The target is Glutaredoxin-like protein.

Target sequence: MLWLQSRTLHLTKYSKPLQRMLCEASAKLPVLTLFTKHPCSLCEEAKVMLEPHKHKFILQEIDITLPDHSVWLEKYKYEIPVFHLNGKFLMKHRVDIQKLENQLLNLELQDESNK

Starting minibinder sequence: NQFEDEAGLSPEELREFKRKYEEVKEYADKYYKSWDGKDLREDMKEIIRRYLKDEEEETGFKYTDRFIEKMYRRWLRDYRNQ

All structures and binding outcomes here come from computation, not from experiment.

## Step 1: Positions 31 and 35

After p.Tyr31Met + p.Trp35Glu in the binder, does predicted binding go down?

Result: Yes, sharply, so the starting design remains the current lead. Binder Tyr31 hydrogen-bonds to the target backbone from Lys77 to Ile80, while binder Trp35 rests on a patch including target Ile64, Leu73 and Ile80. The variant has no reliable placement, plausibly because both rings are gone, though their effects cannot be separated.

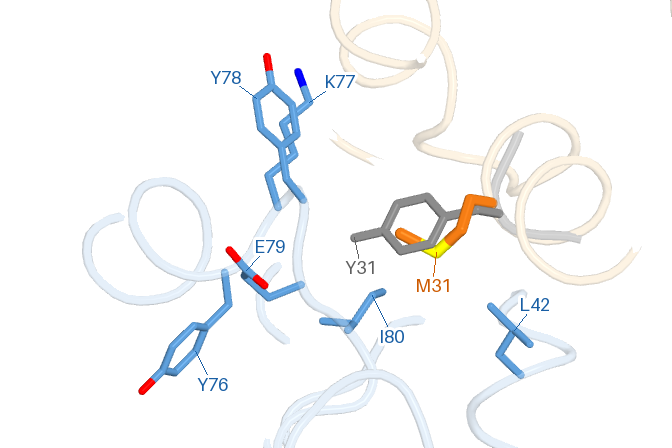
The p.Tyr31Met swap, overlaid on the earlier pose near target Leu42 and Tyr76 to Ile80, with the old side chain gray, the new orange and target residues blue. Here and below, any dashes link polar atoms that lie close in one sampled model; the text goes by what most predictions agree on, which may be fewer bonds.

## Step 2: Position 40

What's the likely effect of p.Leu40Gly?

Result: Likely a large loss in binding. Leu40, in a binder loop, touches target Tyr78. With glycine the docking is uncertain, perhaps because it removes that contact and loosens the loop.

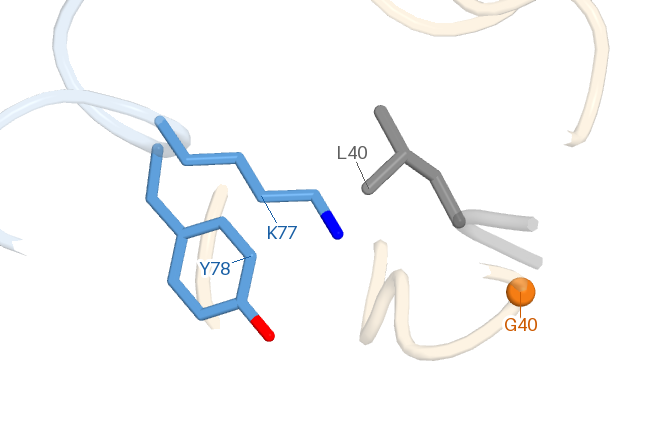
The p.Leu40Gly swap on the earlier pose, beside target Lys77 and Tyr78.

## Step 3: Positions 47 and 55

How does p.Ile47Leu + p.Glu55Asp affect binding strength?

Result: Predicted strength increases, making this the current lead. In binder helix 2, Leu47 keeps isoleucine's contact with target Tyr78, while the shorter Asp55 loses a salt bridge to target Arg94. Elsewhere, binder Tyr27 and Ser34 gain hydrogen bonds to the target's Ile80 backbone and Ser41, respectively, and binder Tyr31 loses some contacts. Neither swap can be credited alone.

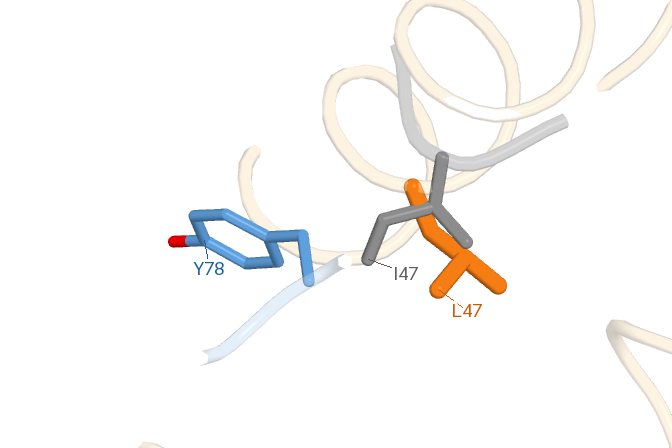
The p.Ile47Leu swap beside target Tyr78.

## Step 4: Positions 46 and 47

Does modelled binding drop after p.Glu46Phe + p.Leu47Lys?

Result: Yes, steeply. Both original residues lie against target Tyr78, and the variant finds no convincing fit. Putting lysine's charge in a hydrophobic contact may be costly, but the phenylalanine could also be responsible.

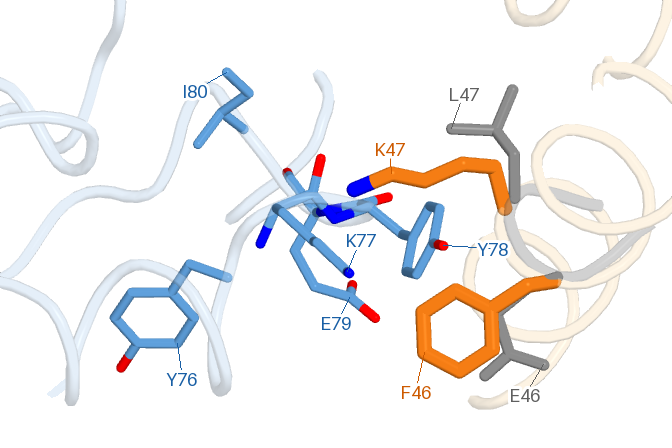
The p.Glu46Phe + p.Leu47Lys swaps on the earlier pose, near target Tyr76 to Ile80.

## Step 5: Position 27

What is p.Tyr27Gln likely to do?

Result: Expect much weaker binding. Tyr27, in binder helix 1, contacts target Leu42 and His93 and hydrogen-bonds to the backbone of target Glu79 and Ile80. Glutamine probably lacks the surface and reach for both jobs, and no dependable pose emerges.

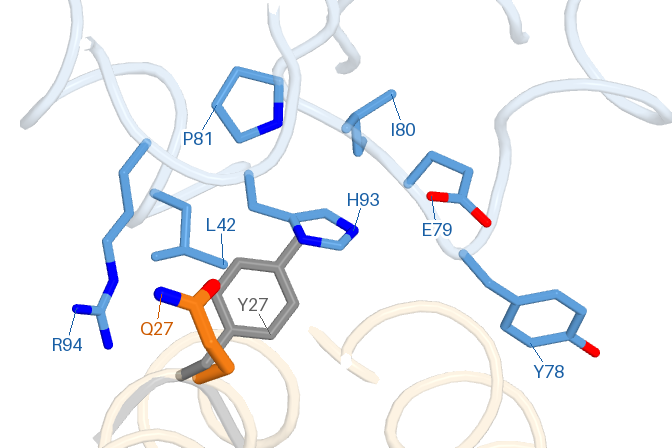
The p.Tyr27Gln swap on the earlier pose, near target Leu42, Glu79, Ile80 and His93.

## Step 6: Positions 46 and 50

What impact does p.Glu46Asp + p.Arg50Gln have on binding strength?

Result: Computed strength decreases greatly, and the placement becomes doubtful. Both original residues touch target Tyr78, and binder Arg50 also forms a salt bridge with target Glu79 and a hydrogen bond to the target's Lys75 backbone. Neutral glutamine cannot keep the bridge, which may explain part of the loss.

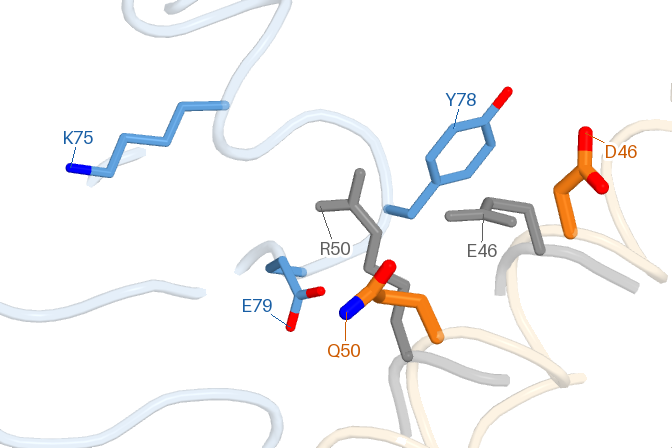
The p.Glu46Asp + p.Arg50Gln swaps on the earlier pose, near target Lys75, Tyr78 and Glu79.

## Step 7: Position 51

After p.Tyr51His, does predicted binding weaken?

Result: Yes, severely. Tyr51, in binder helix 2, leans on target His93. Histidine's smaller, more polar ring may not sustain that contact, and the variant cannot be placed with confidence.

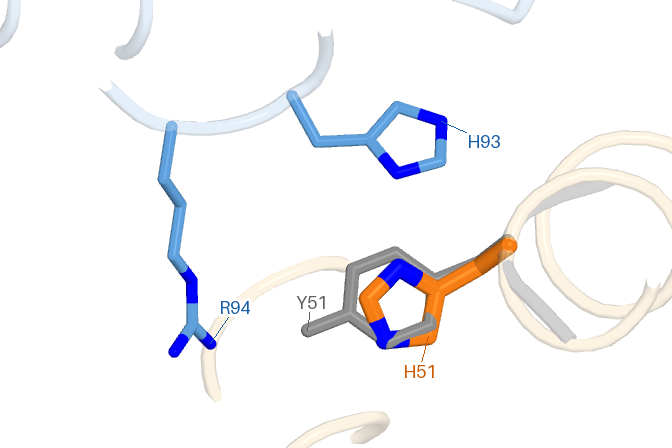
The p.Tyr51His swap on the earlier pose, beside target His93 and Arg94.

## Step 8: Position 47

What's the likely effect of p.Leu47Val?

Result: Likely a gain in binding, so Val47 joins the current lead. Like leucine, it touches target Tyr78. Binder Tyr31 regains contact with target Leu42 and Tyr78, although binder Ser34 and Asp54 lose some interactions. The smaller side chain may let its neighbours settle better around target Tyr78.

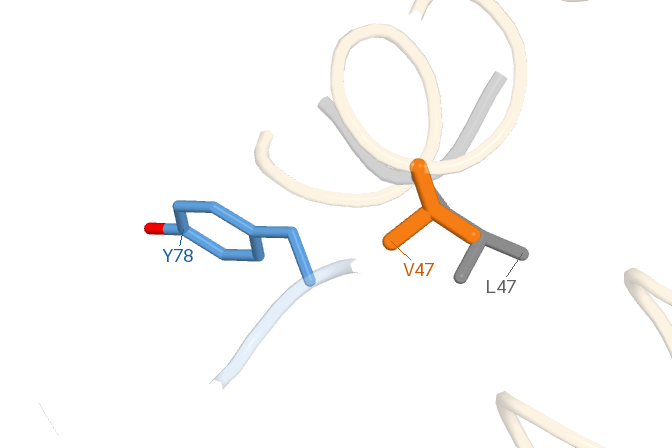
The p.Leu47Val swap beside target Tyr78.

## Step 9: Position 38

How does p.Lys38Phe change binding strength?

Result: Predicted strength increases, and the swap is carried forward. Lys38, in the binder loop, has no lasting target contact, whereas phenylalanine lies against target Lys77 and Tyr78. Its ring probably suits their hydrocarbon stem and aromatic ring, putting an idle position to work.

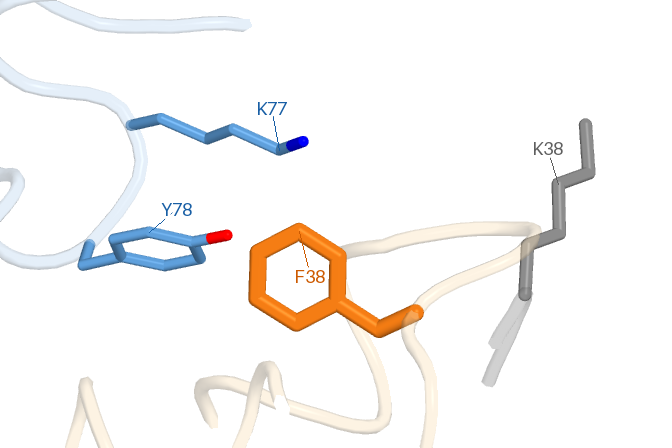
The p.Lys38Phe swap beside target Lys77 and Tyr78.

## Step 10: Position 51

Does computed binding fall after p.Tyr51Gln?

Result: Yes, a long way. In the current lead, Tyr51 touches target His93 and Arg94 and hydrogen-bonds to the latter. Glutamine can form hydrogen bonds too, yet gives no trustworthy pose, suggesting that the ring matters.

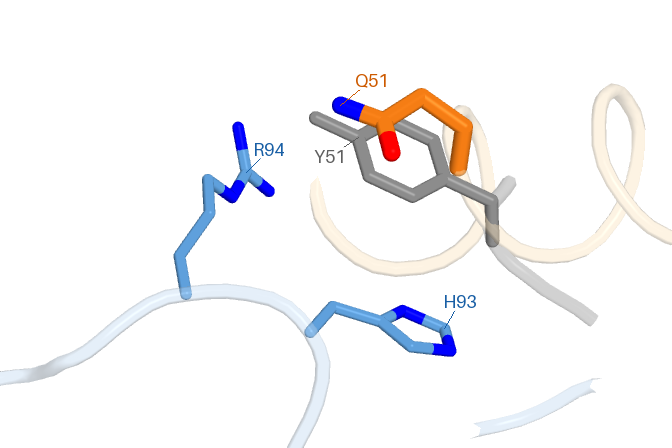
The p.Tyr51Gln swap beside target His93 and Arg94.

## Step 11: Positions 43 and 50

What would you expect from p.Asp43Phe + p.Arg50Lys?

Result: Likely a major loss in binding, with no settled docking. Binder Asp43 hydrogen-bonds to target Tyr78, which phenylalanine's side chain cannot do. Lysine keeps the charge of binder Arg50 but has less reach toward target Glu79. Either change could account for the loss.

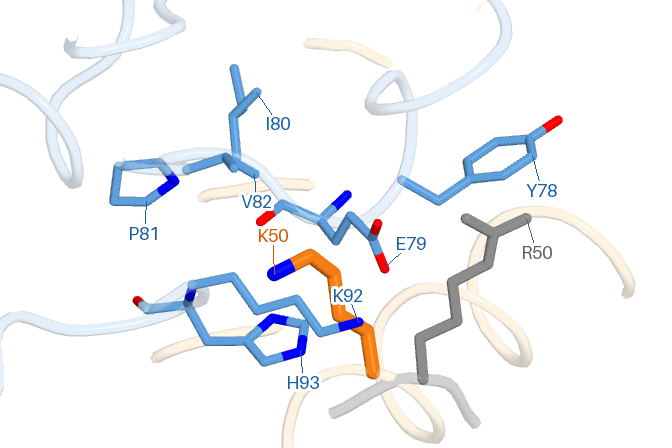
The p.Arg50Lys swap on the earlier pose, near target Tyr78, Glu79 and His93.

## Step 12: Position 27

What does p.Tyr27Thr do to binding strength?

Result: Modelled strength decreases sharply, and the fit is unresolved. Threonine keeps a hydroxyl but is probably too short to reach the target's Ile80 backbone or span target Leu42 and His93 as tyrosine does.

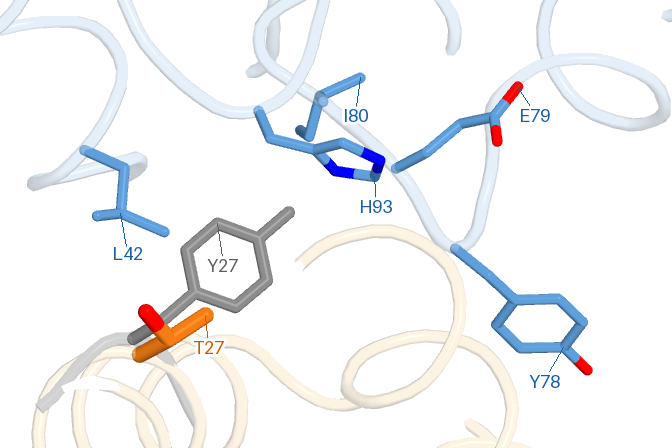
The p.Tyr27Thr swap on the earlier pose, near target Leu42, Ile80 and His93.

## Step 13: Positions 38 and 47

After p.Phe38Pro + p.Val47Ile, does predicted binding go down?

Result: Yes, heavily, leaving no reliable pose. Binder Phe38 and Val47 both contact target Tyr78. Proline removes the aromatic ring and may reshape the loop, while isoleucine may crowd the site, but neither effect is isolated.

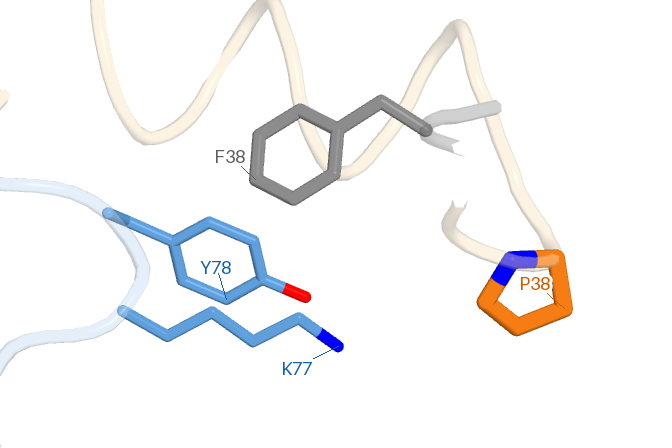
The p.Phe38Pro swap on the earlier pose, beside target Lys77 and Tyr78.

## Step 14: Position 31

What's the likely effect of p.Tyr31Gly?

Result: Likely a large loss in binding. Binder Tyr31 nestles among target Leu42, Tyr78, Glu79 and Ile80, hydrogen-bonding to the target backbone. Glycine removes the whole side chain and may destabilize helix 1, and the binder's placement becomes unclear.

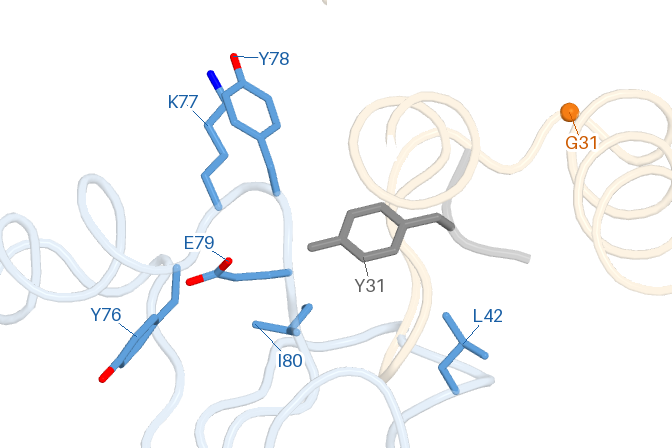
The p.Tyr31Gly swap on the earlier pose, near target Leu42 and Tyr76 to Ile80.

## Step 15: Positions 46 and 50

How does p.Glu46Asp + p.Arg50Met affect binding strength?

Result: Predicted strength decreases greatly, without a credible docking. Methionine is long but lacks the charge that pairs binder Arg50 with target Glu79. As in step 6, shortening binder Glu46 beside target Tyr78 may also contribute.

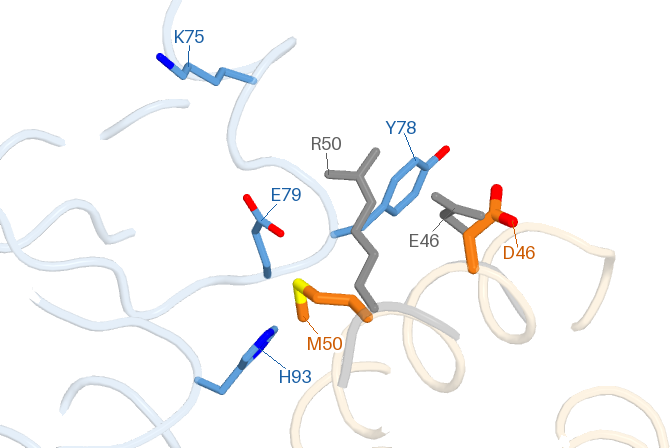
The p.Glu46Asp + p.Arg50Met swaps on the earlier pose, near target Lys75, Tyr78 and Glu79.

## Step 16: Position 46

Does modelled binding decline after p.Glu46Tyr?

Result: Yes, steeply, although tyrosine touches target Tyr78 as glutamate does. Binder Phe38 loses its contact with that residue, and binder Tyr31 trades a hydrogen bond to the target backbone at Ile80 for one at Tyr78. The added bulk may disturb its neighbours, but these shifts do not fully explain so large a loss.

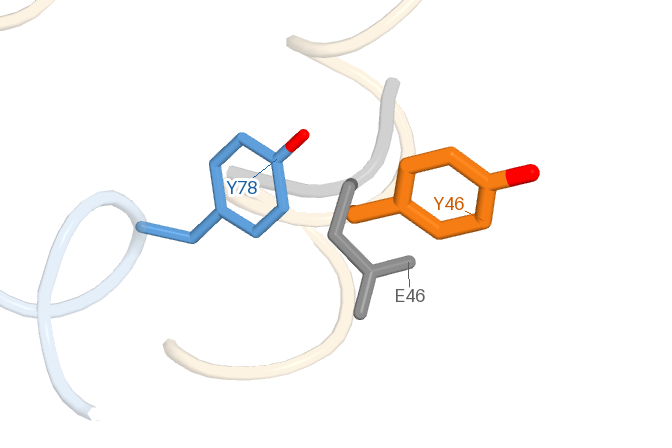
The p.Glu46Tyr swap beside target Tyr78.

## Step 17: Position 51

What is p.Tyr51Leu likely to do?

Result: Expect far weaker binding, with no well-defined pose. Leucine is hydrophobic but cannot replace tyrosine's hydrogen bond to target Arg94. Together with histidine and glutamine, it suggests that this spot beside target His93 needs both a large ring and a polar tip.

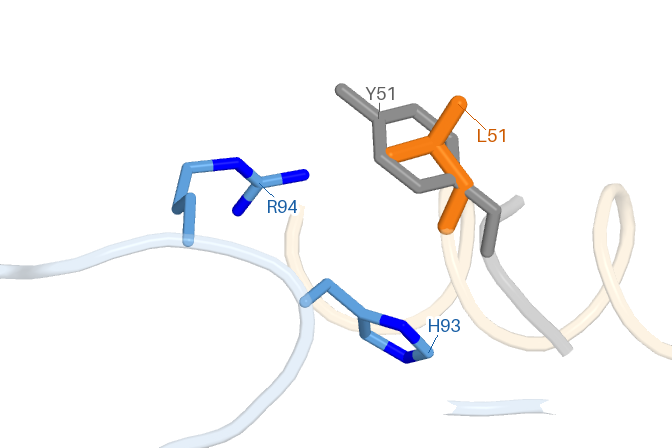
The p.Tyr51Leu swap on the earlier pose, beside target His93 and Arg94.

## What the predictions favor

The best design is the lead from step 9, carrying p.Lys38Phe + p.Ile47Val + p.Glu55Asp. It is predicted to bind far better than the start, with a confidently modelled interface.

Final sequence: NQFEDEAGLSPEELREFKRKYEEVKEYADKYYKSWDGFDLREDMKEVIRRYLKDDEEETGFKYTDRFIEKMYRRWLRDYRNQ

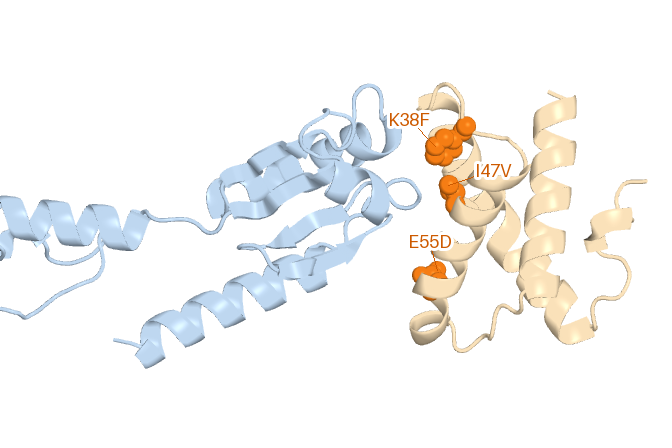
The final complex, with the target pale blue, the binder pale orange and its changed side chains, Phe38, Val47 and Asp55, as orange spheres.

The predictions favor binder tyrosines at 27 and 31, whose rings cover target Leu42 while their hydroxyls reach the target's loop backbone around Ile80, and another at 51, against target His93 and Arg94. Binder Trp35 covers a largely hydrophobic patch, though it is never changed alone.

They also favor surrounding target Tyr78, with an aromatic ring at binder position 38, leucine retained at 40, glutamate at 46 and compact valine at 47. Binder Asp43, Arg50 and Asp55 complement target Tyr78, Glu79 and Arg94, respectively, in the final model, but their individual worth is untested.

The swaps to avoid, by these predictions, are smaller replacements for the three tyrosines, glycine at binder position 40 and a bulky ring at 46.